A minibinder on the strand edge of a cofactor biosynthesis domain

The surface covered by the binder was the edge of a strand, with its neighboring helices and loops, on a dinitrogenase iron-molybdenum cofactor biosynthesis domain-containing protein from Bacteroidia. All structures and binding effects described here were computed, and none was measured.

Target sequence: MIIAIAANKNNLKALVDPHFGKCNWFCLYDTETHQNSFIENPASQNQENAGCDAAELLLVENISMAVAGRFGSKVVDVFRKNNIQMVIPEIQQTLSEIINHIK

Starting binder, 94 residues: QEEEEEEEEEEEEEEEEEFIFDLEEFIEAKKDPGILEFYEEYQAYRRIIQQFPDSDEYNEFKMMVEIMFKILKMLIRRRREERDDDEDEEEKKQ

This is the structural model for those sequences.
């Protein structure tokens, strides 16, 4: 399955971004191949609907799970309707730490 | 109208079905073999739903997944409470 992790930078040492949709990058991790890649989030610059626009971007990537420090209510609704699991780290963690927990 | 708007925060119980795990809950599911088996079935049903996003069967599978999610969260919470070793009188907030 493909997991999207909100990130401020495009490397695995980056911290999980506290705001889904406002992050600069998404790390896409494939749990079957154990490979990751980064996509830039064009919605990060939107003043309105950034979360929904980012969610739509990730739907195109066929993600099954999203990780961020917080999800807006509209994003929760979109992901719930599309059966995308949401995971929130309780404490600040790096992308690599998240991946180690998921794999 | 929605004068009930300002009270929205008062229910708490239903939050568990927002389709969200905190990370610790997710890690806990993988440690217990019984919970892990249930978690894997839950994920299998989620994959089925993703294949039928607008089908007539979608609502039936979605409802089942939501029920499985609630059960899974409850199992994880019980497991965490047992591990805290506080079965005194608090750990069972029944």
């Amino acid at each position: 399955m493909i997991i999207a992790i909100a990130a401020n930078k495009n490397n695995l040492k980056a911290l999980v971004d506290p705001h889904f949709g406002k992050c600069n990058w998404f790390c896409l991790y494939d749990t079957e191949t154990h490979q990751n890649s980064f996509i830039e989030n064009p919605a990060s610059q939107n003043q309105e609907n950034a979360g929904c626009d980012a969610a739509e971007l990730l739907l195109v990537e066929n993600i099954s799970m999203a990780v961020a420090g917080r999800f807006g209510s509209k994003v929760v609704d979109v992901f719930r309707k599309n059966n995308i699991q949401m995971v929130i780290p309780e404490i600040q963690q790096t992308l690599s730490e998240i991946i180690n927990h998921i794999k | 109208q929605e004068e009930e708007e300002e009270e929205e925060e008062e229910e708490e119980e239903e939050e568990e079905e927002e389709f969200i795990f905190d990370l610790e809950e997710f890690i806990e599911a993988k440690k217990d073999p019984g919970i892990l088996e249930f978690y894997e079935e839950y994920q299998a049903y989620r994959r089925i739903i993703q294949q039928f996003p607008d089908s007539d069967e979608y609502n039936e599978f979605k409802m089942m997944v939501e029920i499985m999610f609630k059960i899974l969260k409850m199992l994880i919470r019980r497991r965490r409470e047992e591990r805290d070793d506080d079965e005194d009188e608090e750990e069972k907030k029944q």

At the start, binder residues 19 to 23 ran along target residues 85 to 88, pairing backbone to backbone. The binder's second helix lay against target Met65, His101 and Ile102, while its third and fourth helices reached the region around target Arg80 and Asn83. Each mutant of the binder was compared with the baseline, the best design up to that point.

With p.Asp22Thr, computed binding was essentially unchanged, and the baseline stayed. This strand residue had placed a negative charge near target Glu90, and threonine kept the contact without the charge. Any relief may have been offset by binder Tyr58 and Lys62 losing hydrogen bonds to the target backbone.

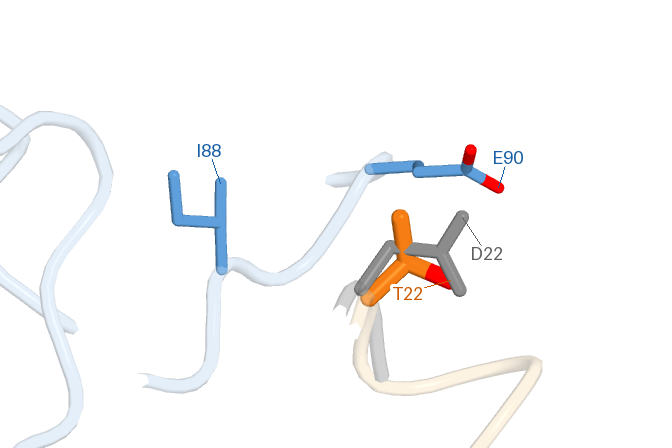
The p.Asp22Thr site beside target Ile88 and Glu90, with the old side chain gray, the new one orange and target residues blue. Here and below, any dashes link polar atoms that lie close in one sampled model; some don't hold up in repeat predictions, and the text doesn't count them.

The mutant p.Glu18Val was superior by the score and became the baseline. In the loop before the binder's strand, glutamate had only grazed target Val76 and Met86. Valine rested against target Arg80, whose long stem offers a nonpolar surface, and binder Ile20 gained contact with target Val76. A snugger hydrophobic fit was the likely benefit.

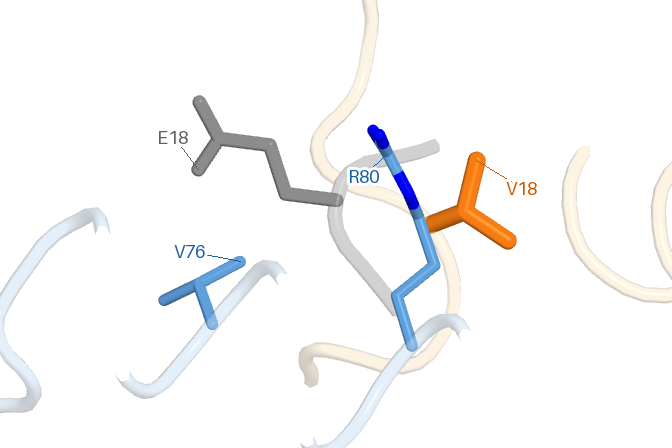
The p.Glu18Val site with target Val76 and Arg80.

Computed binding went down sharply with p.Phe19Gly, which was discarded. The loop phenylalanine had lain against target Arg80 and Asn83 while its backbone bonded to Gln85 and Met86. Glycine kept only the Met86 pairing, suggesting that the ring both covered the surface and steadied the entry to the strand.

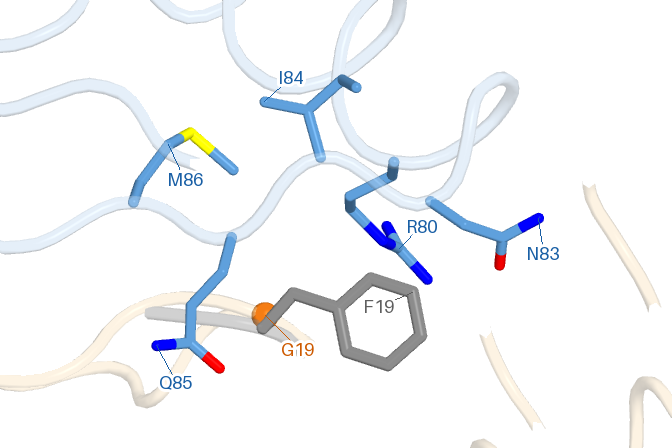
The p.Phe19Gly site with target Arg80, Asn83, Ile84, Gln85 and Met86.

The calculation was indifferent to p.Ile49Val, so isoleucine remained. From the third helix, it had touched target Asn83 and made a backbone hydrogen bond to it. The shorter valine scarcely reached that residue, implying that this contact contributed little.

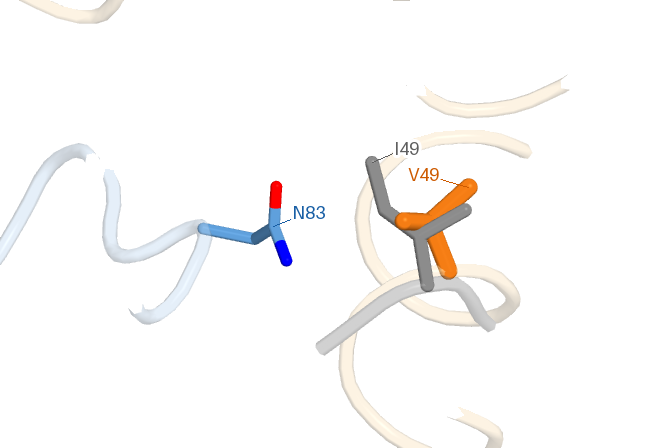
The p.Ile49Val site with target Asn83.

The mutant p.Pro53Trp was far inferior by the score and was dropped. The loop proline had only brushed target Lys81 and Asn82. Tryptophan reached target Arg80, but the binder shifted, and its Phe19 lost the backbone pairing with target Met86. New contacts with target Lys81 apparently could not repay that disruption.

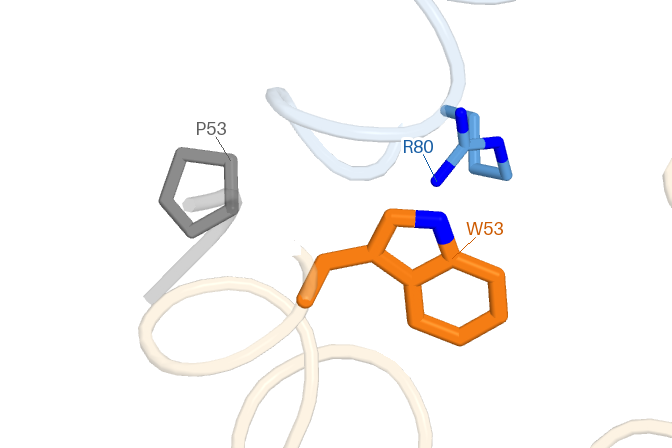
The p.Pro53Trp site with target Arg80, the old binder laid onto the new pose.

With p.Leu23Ile, computed binding went down, and leucine was retained. At the start of the second helix, it had nestled among target Val87, Pro89, Gln93, Ile98 and His101. Isoleucine lost Gln93, and binder Lys62 lost hydrogen bonds elsewhere. Since the two side chains are equal in size, this largely hydrophobic pocket seemed sensitive to shape.

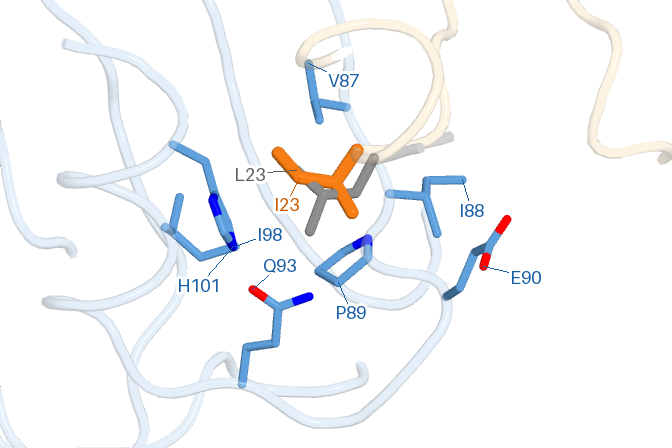
The p.Leu23Ile site with target Val87, Ile88, Pro89, Glu90, Gln93, Ile98 and His101.

The combination p.Leu23Glu/p.Arg47Gln/p.Phe69Trp was strongly disfavored by the calculation and was set aside. No reliable pose emerged. Previously, Leu23 had filled its pocket, Arg47 in the third helix had touched target Met1, and Phe69 in the fourth had skimmed target Gln85. Burying a charge at position 23 was a plausible cause, but the mutations were not separated.

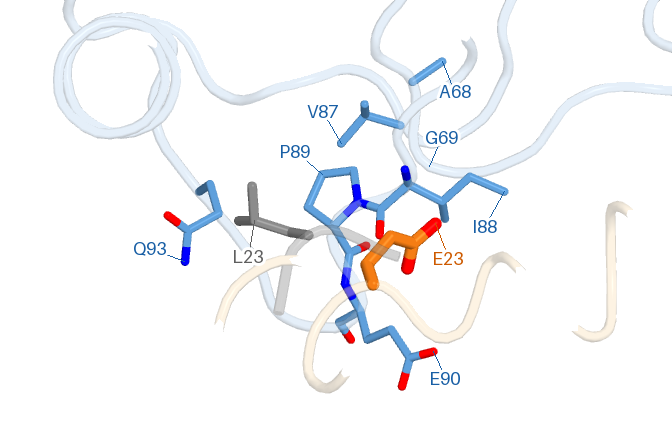
The p.Leu23Glu site, laid onto the earlier pose, with target Ala68, Gly69, Val87, Ile88, Pro89, Glu90 and Gln93.

Computed binding went up with p.Glu24Ser, which joined the baseline. This glutamate in the second helix had made no consistent contact, whereas serine hydrogen-bonded to target Glu90 through both backbone and side chain. A small neutral donor probably suited that acidic neighbor better than another acid.

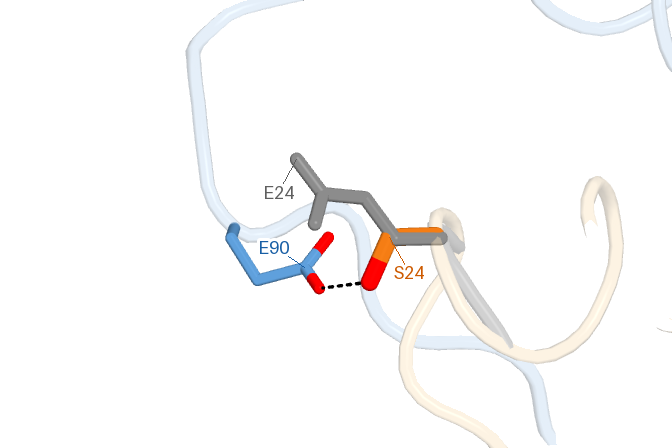
The p.Glu24Ser site with target Glu90.

The combination p.Phe21Leu/p.Phe26Tyr/p.Lys30Arg was favored by the calculation, and all three mutations were carried forward. On the strand, leucine preserved the contact with target Gln85 and the pairing with Met86 and Ile88. In the second helix, tyrosine added target Val87 to the Met65 and Ile102 contacts of phenylalanine. Lysine had bonded to the backbone of target Ile102; arginine, with more donors, also bonded to that of His101 and leaned on Ile102. No single mutation could be credited.

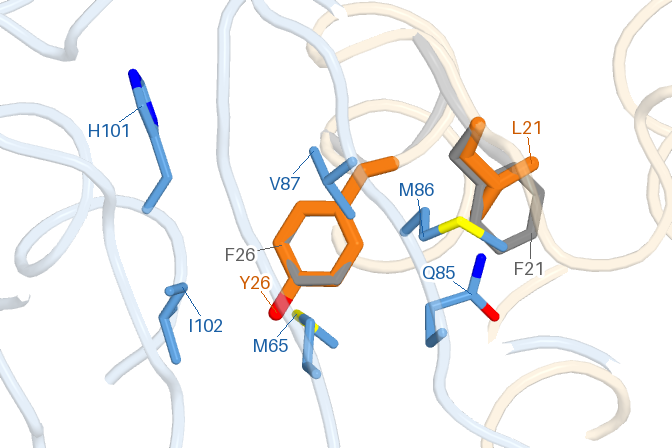
The p.Phe21Leu and p.Phe26Tyr sites with target Met65, Gln85, Met86, Val87, His101 and Ile102.

The mutant p.Glu11Val was far inferior by the score and was not kept. Neither side chain, in the first helix, made lasting contact with the target. Binder Arg47 lost its touch on target Met1, but the contacts did not explain so large a drop.

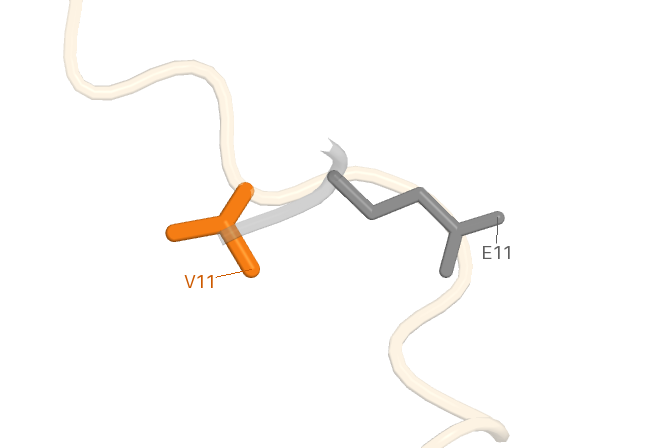
The p.Glu11Val site, the old binder laid onto the new pose, with no target residue close enough to draw.

With p.Ile27Lys, computed binding went down steeply, leaving the baseline in place. Isoleucine in the second helix had rested on target His101, and the mutant could not be placed with confidence. A flexible, charged side chain was presumably a poor cover for the histidine ring.

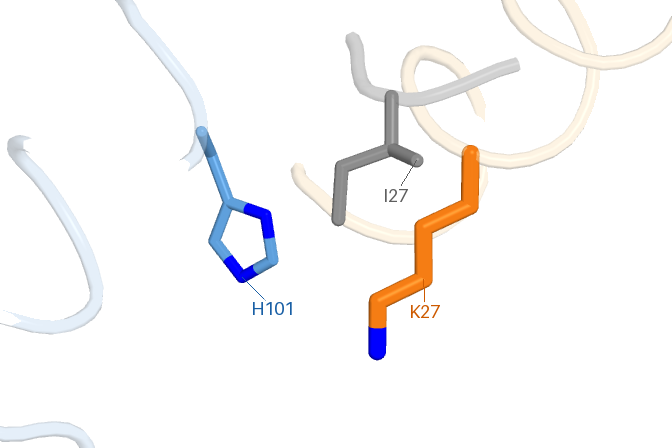
The p.Ile27Lys site, laid onto the earlier pose, with target His101.

The calculation strongly disfavored p.Arg46Asn, and arginine stayed. From the third helix, it had hydrogen-bonded to target Ser64 and the Asn83 backbone while lying against Asn83 and Gln85. Asparagine bonded instead to the backbone of target Arg80 in a shifted pose. It probably lacked the reach to bridge the two target loops.

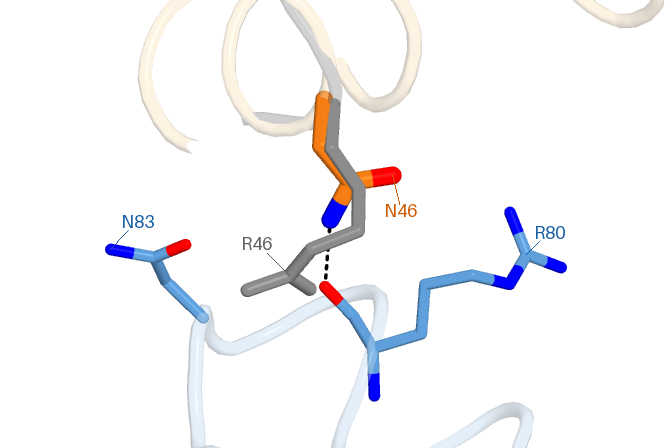
The p.Arg46Asn site with target Arg80 and Asn83, the old binder laid onto the new pose.

Tried on the updated baseline, p.Phe19Gly was again far inferior by the score and was discarded. The contacts with target Arg80 and Asn83 vanished as before, though this time the Gln85 bond survived and the Met86 pairing broke. Loss of the ring's packing was the common thread.

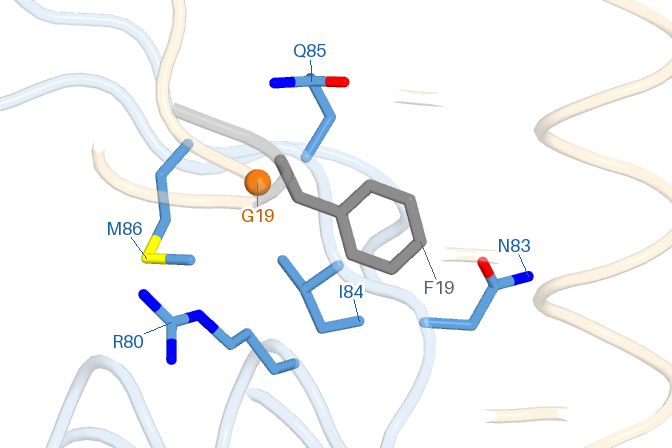
The p.Phe19Gly site with target Arg80, Asn83, Ile84, Gln85 and Met86.

Computed binding went down heavily with p.Arg46Tyr, which was also dropped. Tyrosine gave up the bonds to target Ser64 and Asn83 and settled against Arg80 as the binder moved. Like asparagine, it cost binder Phe19 its pairing with target Met86. The site appeared to need arginine's combination of reach and multiple donors.

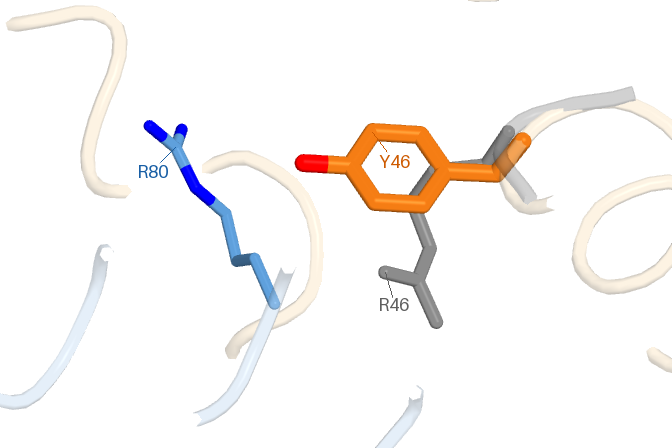
The p.Arg46Tyr site with target Arg80, the old binder laid onto the new pose.

The mutant p.Ile20Trp was strongly disfavored by the calculation and went no further. The strand isoleucine had fitted against target Val76, Met86 and Ile88, while tryptophan yielded no trustworthy pose. Its double ring was probably too bulky for that hydrophobic patch.

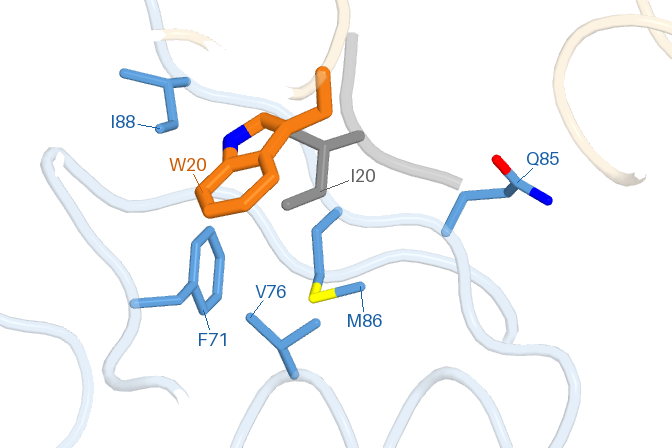
The p.Ile20Trp site with target Phe71, Val76, Gln85, Met86 and Ile88.

By the score, p.Tyr26Ala was far inferior, so tyrosine remained. Its ring had spanned target Met65, Val87 and Ile102, and with alanine the binder's position became uncertain. Since phenylalanine had also supported this interface, the aromatic bulk seemed to be what mattered.

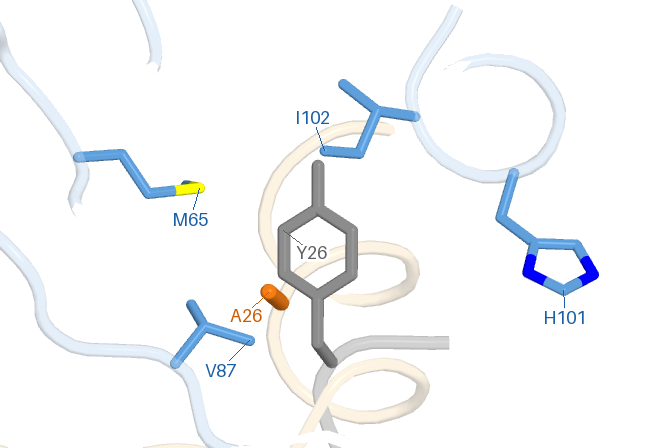
The p.Tyr26Ala site with target Met65, Val87, His101 and Ile102.

With p.Leu23Phe, computed binding went down markedly, and the baseline held. The ring touched all of leucine's pocket partners plus target Ile102, but the backbone bond to target Glu90 disappeared. Binder Val18 and Ile20 also lost target Arg80 and Val76, respectively. As with isoleucine, the shape apparently fitted less well, despite the extra contact.

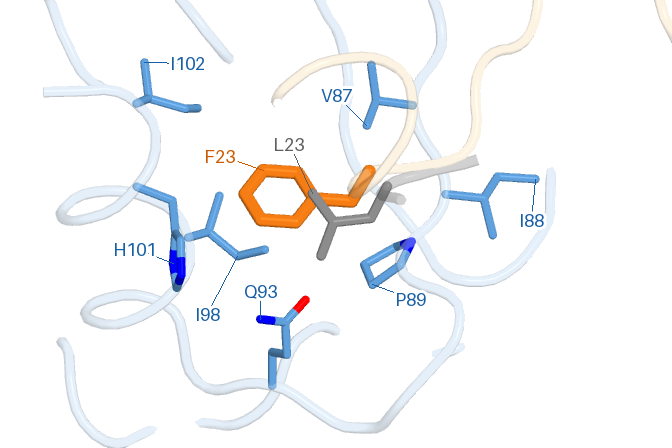
The p.Leu23Phe site with target Val87, Ile88, Pro89, Gln93, Ile98, His101 and Ile102.

The combination p.Glu10Val/p.Ile20Val/p.Gln43Arg was heavily disfavored by the calculation and was not adopted. Position 10, in the first helix, had no stable contact either way, and valine at 20 lost target Val76. In the third helix, Gln43 had grazed target Met1 and Met65, whereas arginine bonded to the backbones of target Ser64 and Asn83, the partners of binder Arg46. The pose shifted and binder Leu23 lost part of its pocket, but no one mutation could be blamed.

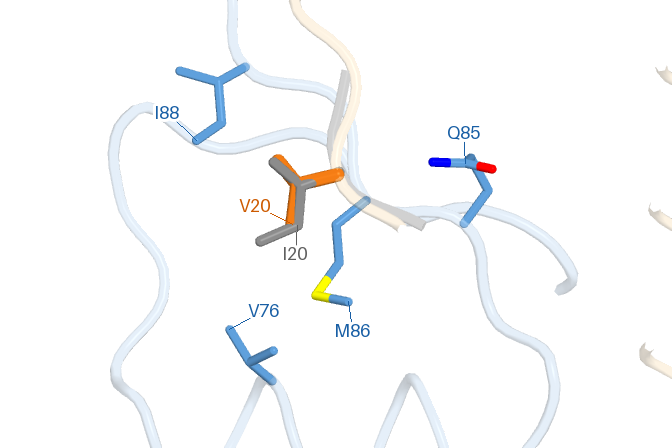
The p.Ile20Val site with target Val76, Gln85, Met86 and Ile88.

The best design overall carried p.Glu18Val/p.Phe21Leu/p.Glu24Ser/p.Phe26Tyr/p.Lys30Arg. It was far superior to the start by the score, with a confidently predicted interface.

Final binder: QEEEEEEEEEEEEEEEEVFILDLSEYIEARKDPGILEFYEEYQAYRRIIQQFPDSDEYNEFKMMVEIMFKILKMLIRRRREERDDDEDEEEKKQ

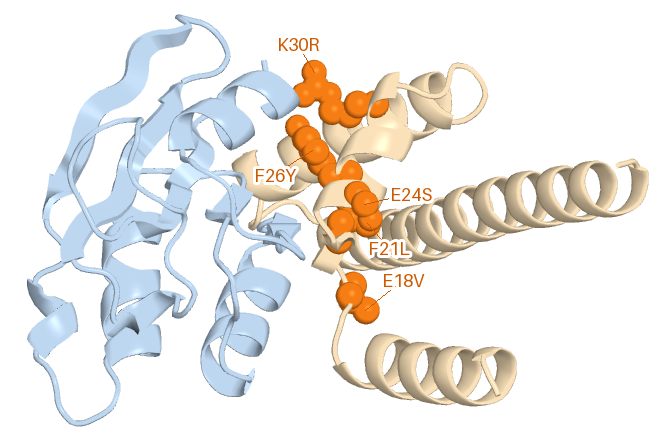
The final complex, with the target pale blue, the binder pale orange and side chains that differ from the start as orange spheres.

For this target, the predictions favored a binder strand paired with target Met86 and Ile88 and flanked by well-fitted nonpolar side chains. On one side, that meant binder Val18 and Phe19 against target Arg80, and Ile20 on the patch around target Val76. On the other, it meant binder Leu23 in the pocket by target Val87, an aromatic ring at 26 and isoleucine at 27. Among polar contacts, they favored binder Ser24 beside target Glu90 and Arg46 bridging target Ser64 and Asn83, with Arg30 supported only as part of a combination.

The predictions disfavored stripping the rings from binder positions 19 and 26, adding bulk at 20, 23 or 53, placing a lysine at 27, and replacing Arg46. They also disfavored valine at 11, for reasons the interface did not reveal. Additional contacts were generally no bargain when they disturbed the strand pairing or its neighboring packing.